Student: What surface does this nanobody cover on its target, a nucleotidyltransferase family protein from Methanosarcinales? Both chains are numbered sequentially, with no antibody numbering scheme.

Target: MKNLQDIRTDLSFMKDHEVVVFGSYASKRADKRSDIDIAVITREKDRNRCMEIWKEILGKAPATYDIKIFELLPLHIKASLIQNYEVVFGNRLDISEYFYNFRKLWNDMKYRFKENQFQSTKEKIMALERYRRSPRRYRV

Starting binder: EVQLQASGGGLVQAGGSLRLSCAASRSLYSLKWMGWYRQAPGKQRELVASITSDGRTSYPDSVKGRFAISRDNAENTVYLQMNSLKPEDTAVYYCNTITEEYEPFWGQGTQVTVSS

Tutor: It covers a largely helical patch. The target's Met51, Trp54, Leu58 and Leu72 offer nonpolar surface, alongside positively charged Arg47, Lys55 and Lys60. Every structure and outcome here comes from computer prediction rather than measurement. Each trial mutates the baseline, the best binder so far.

Student: Is Asn96→Ser + Ile98→Leu + Tyr102→Phe a better binder than the starting design?

Tutor: No, it's predicted to be much poorer. In the baseline's CDR3 loop, Asn96 grazes the target's Leu58, Ile98 rests against Met51, Trp54 and Leu58, and Tyr102 meets Arg47, Met51, Trp54 and Leu72. The variant cannot be placed reliably, so we can't tell which of these modest changes matters.

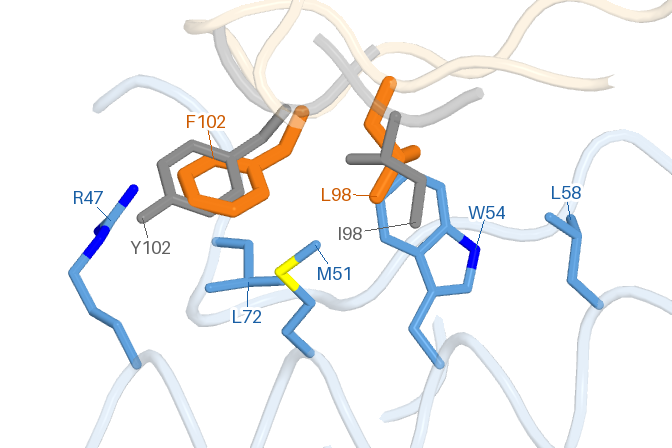
Tyr102→Phe and Ile98→Leu near the target's Met51, Trp54 and Leu72, with old side chains gray, new ones orange and target residues blue. Dashes in these pictures mark polar contacts in a single prediction; only those that persist from model to model count as bonds in the text.

Student: Does Glu103→Asp + Pro104→Tyr undermine what the baseline does well?

Tutor: No, it builds on it, with a large predicted gain. Pro104 touches only the target's Trp54. Tyr104 extends to Leu58, Asp66 and Ile67, hydrogen bonding to Asp66 and to the backbone of Tyr65 and Ile67. Its ring plausibly covers the helix while its hydroxyl reaches the neighboring strand. Asp103 also forms a salt bridge with the target's Lys68, which Glu103 only brushes. The pair shares the credit and enters the baseline.

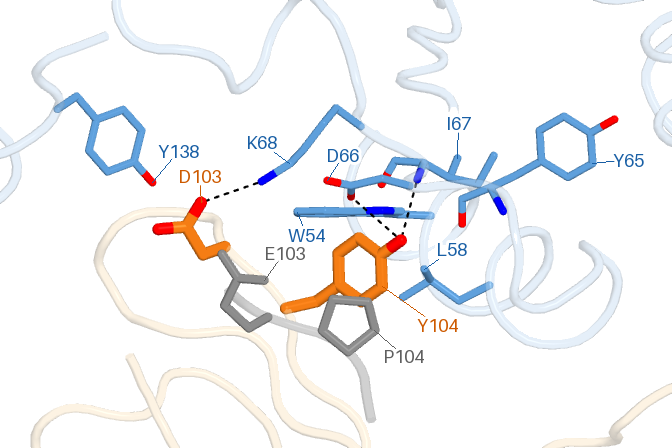
Pro104→Tyr and Glu103→Asp with the target's Trp54, Leu58, Asp66, Ile67 and Lys68.

Student: Would Tyr102→Gln + Asp103→Ile bind less well?

Tutor: Yes, far less well in the prediction. Gln102 finds hydrogen bonds to the target's Lys68 and Ile69 but leaves Arg47 and Met51. Ile103 cannot form the salt bridge, and Tyr104 slips off Ile67. The binder's Glu100 does pair with Arg47, yet the new polar contacts apparently don't repay the losses.

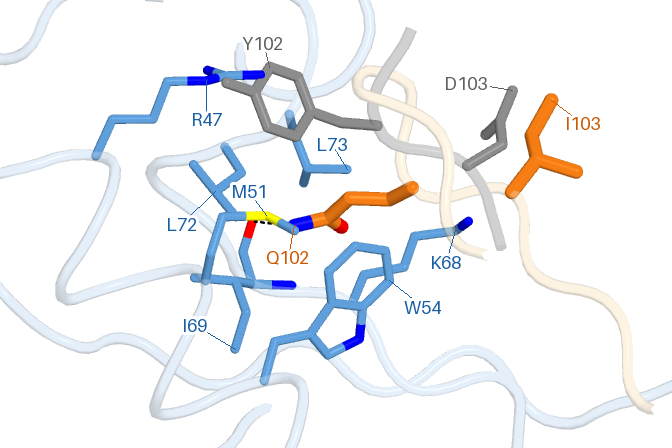
Tyr102→Gln and Asp103→Ile with the target's Arg47, Met51, Trp54, Lys68 and Ile69.

Student: Does Ile98→Phe + Asp103→Glu outperform the baseline?

Tutor: No, it's predicted to underperform. Phe98 touches the same target residues as isoleucine: Met51, Trp54 and Leu58. Glu103 keeps the negative charge but loses the Lys68 salt bridge. That loss may contribute here, though the larger ring could also fit less comfortably.

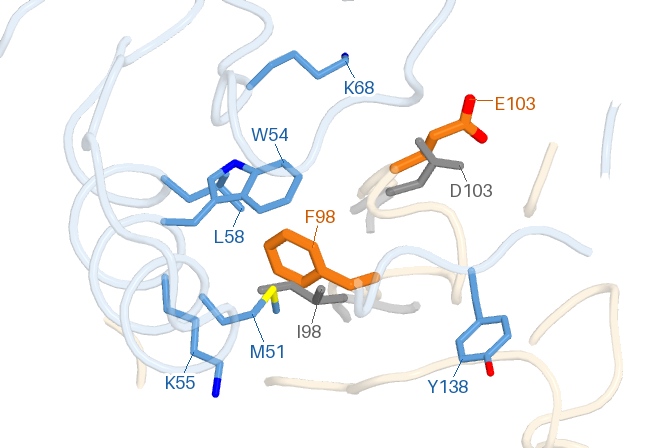
Ile98→Phe and Asp103→Glu with the target's Met51, Trp54, Leu58 and Lys68.

Student: How does binding shift, if at all, with Tyr102→Glu + Tyr104→Asn?

Tutor: Predicted binding shifts sharply downward. Glu102 trades tyrosine's broad packing for a salt bridge with the target's Arg47. Asn104 keeps Trp54 and Leu58 but loses the hydrogen bonds to the strand. Although Ile98 picks up Lys55, that and an exposed charge pair seem poor substitutes for two aromatic rings.

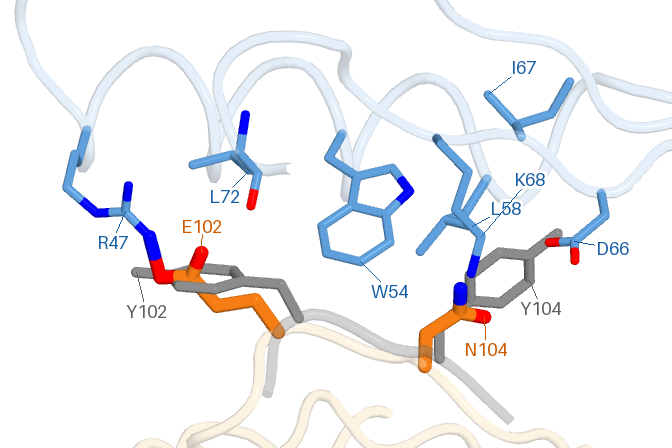
Tyr104→Asn and Tyr102→Glu with the target's Arg47, Trp54, Leu58 and Asp66.

Student: Is Ser58→Trp + Ile98→Phe + Asp103→Glu a better binder?

Tutor: No, it's computed to be far poorer. The Lys68 salt bridge goes, Phe98 loses the target's Leu58, and Tyr102 loses Trp54. Only the binder's Trp58, in CDR2, distinguishes this from the earlier pair, so it seems to deepen the drop. Neither serine nor tryptophan there holds a steady target contact, so any effect is presumably indirect.

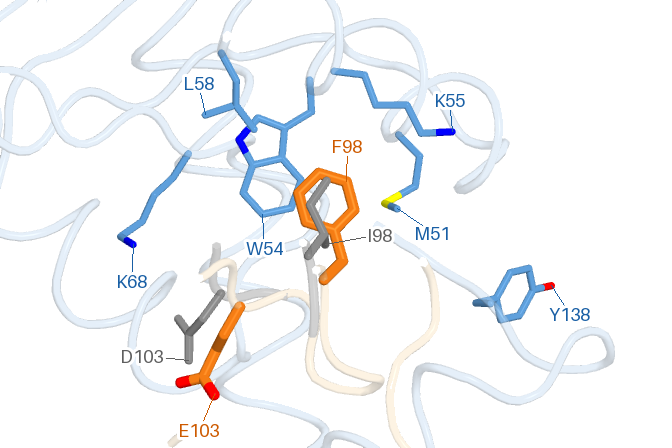
Ile98→Phe and Asp103→Glu beside the target's Met51, Trp54, Leu58 and Lys68.

Student: Does Tyr102→Val + Tyr104→Ser undermine the baseline?

Tutor: Yes, severely, according to the prediction. Val102 retains the target's Trp54 and Leu72 but gives up Arg47 and Met51. Ser104 stays against Trp54 and Leu58 and loses the strand. Serine has a hydroxyl too, but is probably too short to deliver it there.

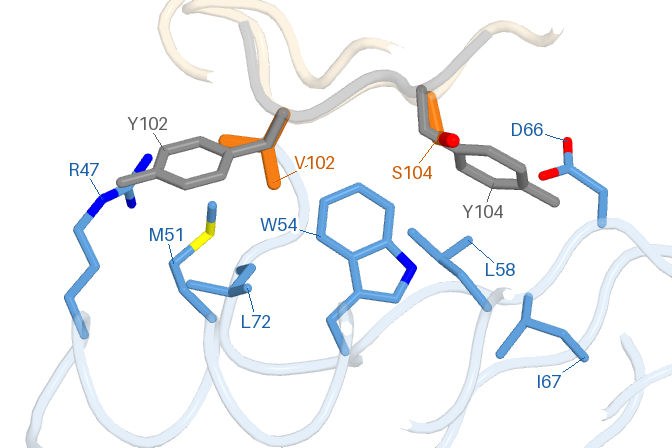
Tyr102→Val and Tyr104→Ser with the target's Met51, Trp54, Asp66 and Leu72.

Student: Would Trp33→Val + Asp103→Arg + Tyr104→Ser bind less well?

Tutor: Yes, it's expected to bind less well. In CDR1, Val33 touches the target's Met51 where tryptophan touches Lys55, and the binder's Ser50 gains a hydrogen bond to Lys55. However, positive Arg103 cannot pair with Lys68, and Ser104 keeps only Leu58. The drop is milder than in the previous trial, perhaps because Tyr102 remains or the smaller residue 33 helps.

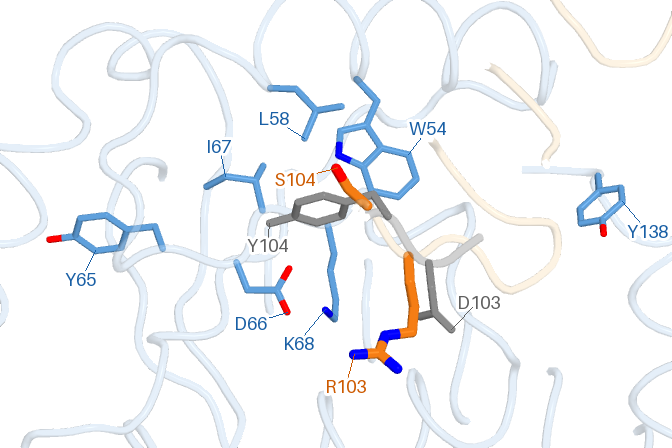
Tyr104→Ser and Asp103→Arg with the target's Trp54, Leu58, Asp66 and Lys68.

Student: Does Trp33→Leu + Ile98→Phe outperform the baseline?

Tutor: Yes, it's predicted to outperform it, and both mutations carry forward. Leu33 keeps the contact with the target's Lys55, and Phe98 adds Lys55 to Met51, Trp54 and Leu58. The binder's Leu47 and Ser50 also engage Lys55, and Gln44 hydrogen bonds to the Lys60 backbone, though Tyr104 loses its packing against Ile67. Phe98 appears in two earlier, weaker designs that retain Trp33, so shrinking that neighbor may let the ring and the lysine settle together.

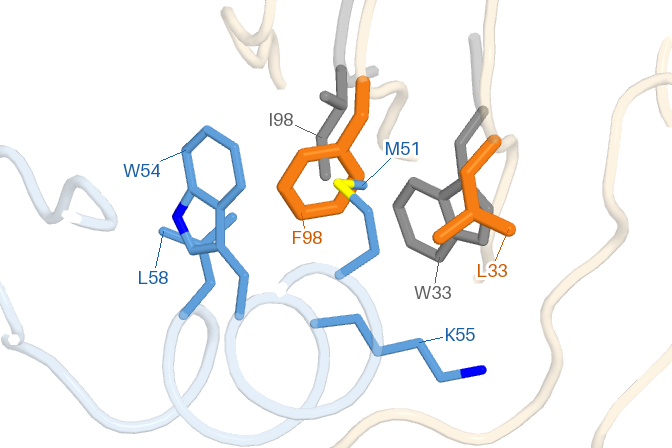
Ile98→Phe and Trp33→Leu with the target's Met51, Trp54, Lys55 and Leu58.

Student: How does binding shift with Ser50→Ile + Asp103→Ser + Tyr104→Trp?

Tutor: It shifts steeply downward in the prediction, leaving no dependable pose. These mutations remove the groups that bond with the target: Ser50's hydroxyl at Lys55, Asp103's charge at Lys68, and Tyr104's hydroxyl near Asp66 and Ile67. Tryptophan is aromatic but bulkier and differently shaped. Any of these changes could contribute.

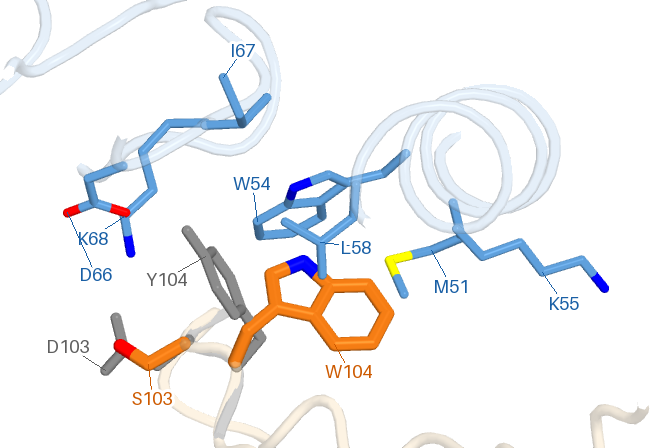
Tyr104→Trp and Asp103→Ser, laid onto the earlier design's pose, with the target's Trp54, Asp66, Ile67 and Lys68.

Student: Is Lys32→Leu + Glu100→Arg + Asp103→Glu a better binder?

Tutor: Yes, it's the better binder by prediction and becomes the baseline. Leu32 touches the target's Met51 as lysine does, and its nonpolar side chain may suit methionine better. Residue 100 has no steady contact before or after, and Glu103 gives up the Lys68 salt bridge, merely grazing Trp54. The contacts don't really explain the gain, but the salt bridge is evidently dispensable in this setting.

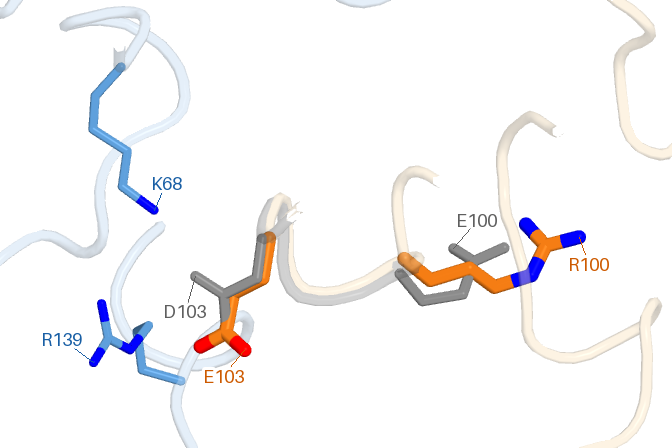
Asp103→Glu and Glu100→Arg with the target's Lys68 and Arg139.

Student: Does Glu103→Arg + Tyr104→Ser undermine the baseline?

Tutor: Yes, predicted binding falls heavily, and the variant has no trustworthy placement. Glu103 has little contact to lose, whereas Tyr104 covers the target's Trp54 and Leu58 and bonds to Asp66 and Ile67. Losing tyrosine is the likelier cause, though the charge reversal may add to it.

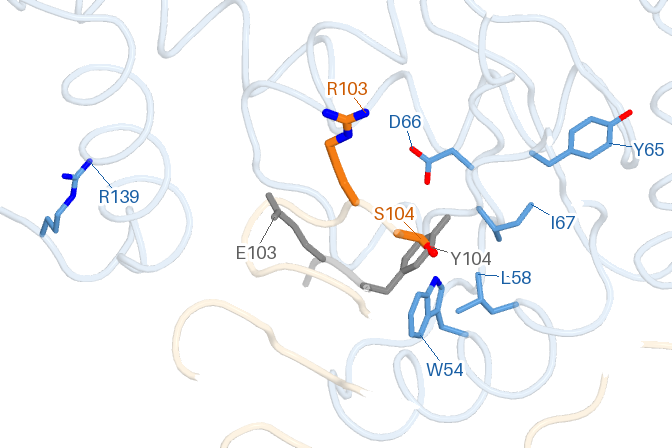
Tyr104→Ser and Glu103→Arg with the target's Trp54, Leu58, Asp66 and Ile67.

Student: Would Tyr102→His + Tyr104→Ser bind less well?

Tutor: Yes, it's expected to bind much less well, and its pose is uncertain. Histidine offers a smaller, more polar ring where Tyr102 lies against the target's Met51, Trp54 and Leu72. With Tyr104 also gone, we can't judge histidine separately.

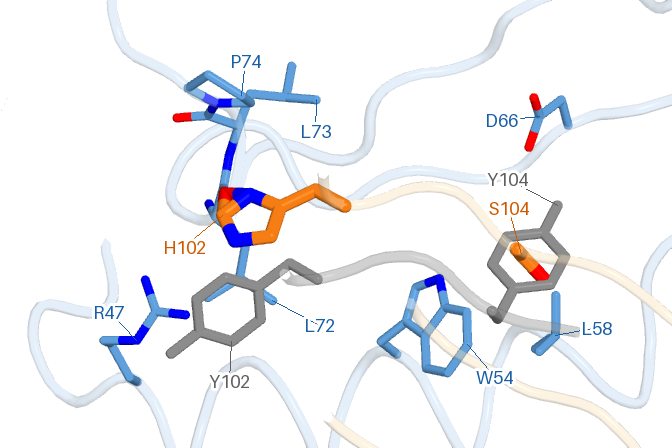
Tyr102→His and Tyr104→Ser with the target's Trp54, Leu58, Asp66 and Leu72.

Student: Does Phe98→Gly + Glu101→Leu outperform the baseline?

Tutor: No, it underperforms by a wide predicted margin, without a reliable pose. Glu101 has no steady target contact, but Phe98 spans Met51, Trp54, Lys55 and Leu58. Glycine probably leaves a hollow in the middle of the interface and may loosen CDR3.

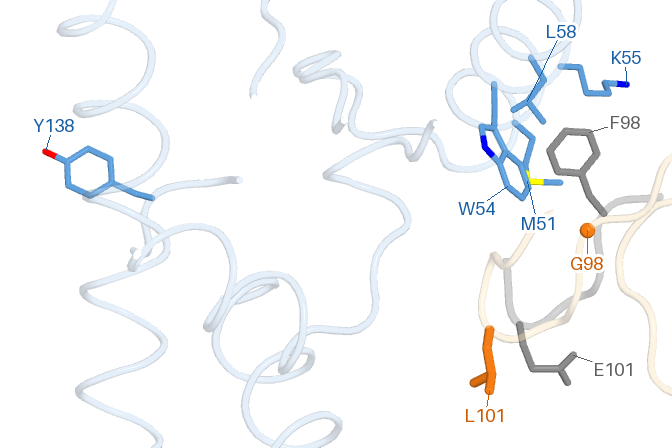
Phe98→Gly and Glu101→Leu with the target's Met51, Trp54, Lys55 and Leu58.

Student: How does binding shift with Tyr102→Phe + Tyr104→Ser?

Tutor: It shifts far downward in the prediction, again with no credible placement. Phenylalanine preserves the ring facing the target's Met51, Trp54 and Leu72, while serine removes the one linking helix and strand. Three different partners for Ser104 fare similarly on this baseline, which points toward the shared loss of Tyr104.

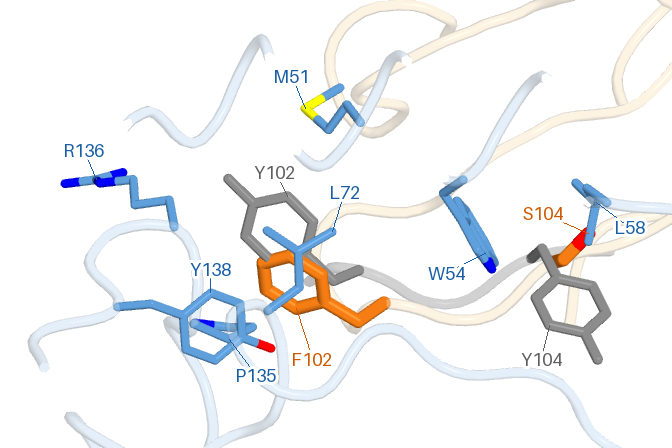
Tyr102→Phe and Tyr104→Ser with the target's Met51, Trp54, Leu58 and Leu72.

Student: Is Leu32→Phe + Leu33→Ile + Tyr102→Ala a better binder?

Tutor: No, it's predicted to be much poorer. Phe32 keeps the target's Met51, and Ile33 touches both Met51 and Lys55. Ala102, however, retains only Trp54, and Gln44 loses its bond to the Lys60 backbone. Uncovering Leu72 and part of Met51 plausibly costs the most, though the CDR1 mutations may contribute.

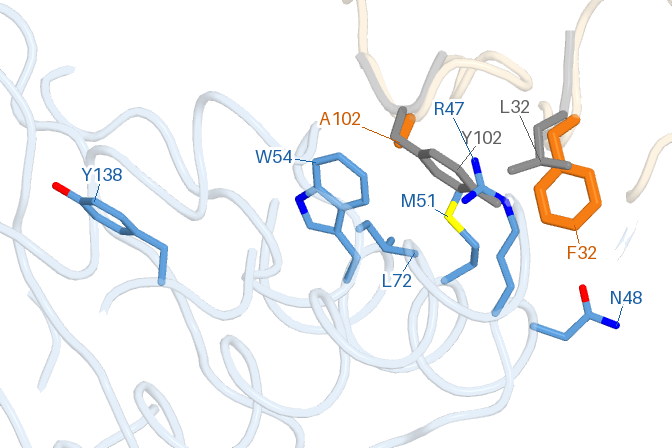
Tyr102→Ala and Leu32→Phe with the target's Met51, Trp54 and Leu72.

Student: Which design comes out best overall?

Tutor: The one carrying Lys32→Leu + Trp33→Leu + Ile98→Phe + Glu100→Arg + Pro104→Tyr, with residue 103 back at its original glutamate. Its interface is confidently modelled, and it is predicted to bind far better than the start.

Its sequence is: EVQLQASGGGLVQAGGSLRLSCAASRSLYSLLLMGWYRQAPGKQRELVASITSDGRTSYPDSVKGRFAISRDNAENTVYLQMNSLKPEDTAVYYCNTFTREYEYFWGQGTQVTVSS

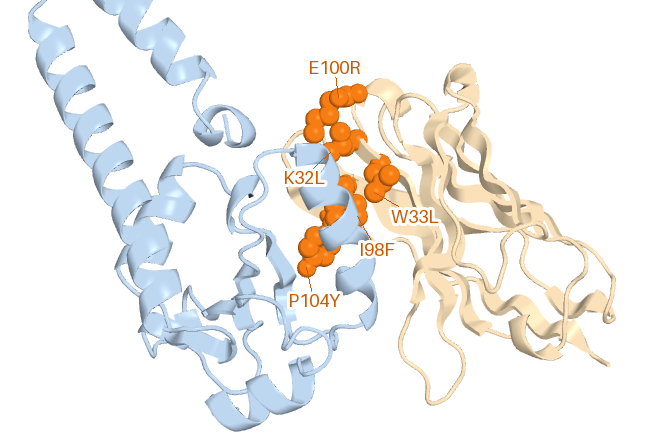
The whole final complex, with the target pale blue, the binder pale orange and side chains that differ from the start as orange spheres.

Student: What does this target want from a binder?

Tutor: The predictions favor aromatic cover over the target's Met51, Trp54, Leu58 and Leu72, supplied by the binder's Phe98, Tyr102 and Tyr104. Tyrosine suits position 104 because it also hydrogen bonds to the target's Asp66 and Ile67 backbone. Phe98 is favored alongside the smaller Leu33, with Leu32 against Met51.

Around that core, the binder's Leu47 and Ser50 meet the target's Lys55, while Tyr37 and Gln44 bond to the backbone of Lys55 and Lys60. The framework's Trp106 adds cover over the target's Leu58. An acidic residue 103 appears in every improved design, but its salt bridge is optional.

The predictions argue against replacing either CDR3 tyrosine, hollowing out position 98, putting tryptophan at binder position 58, or trading broad packing for a salt bridge to the target's Arg47. Since the mutations come in groups, these preferences remain inferences about each position.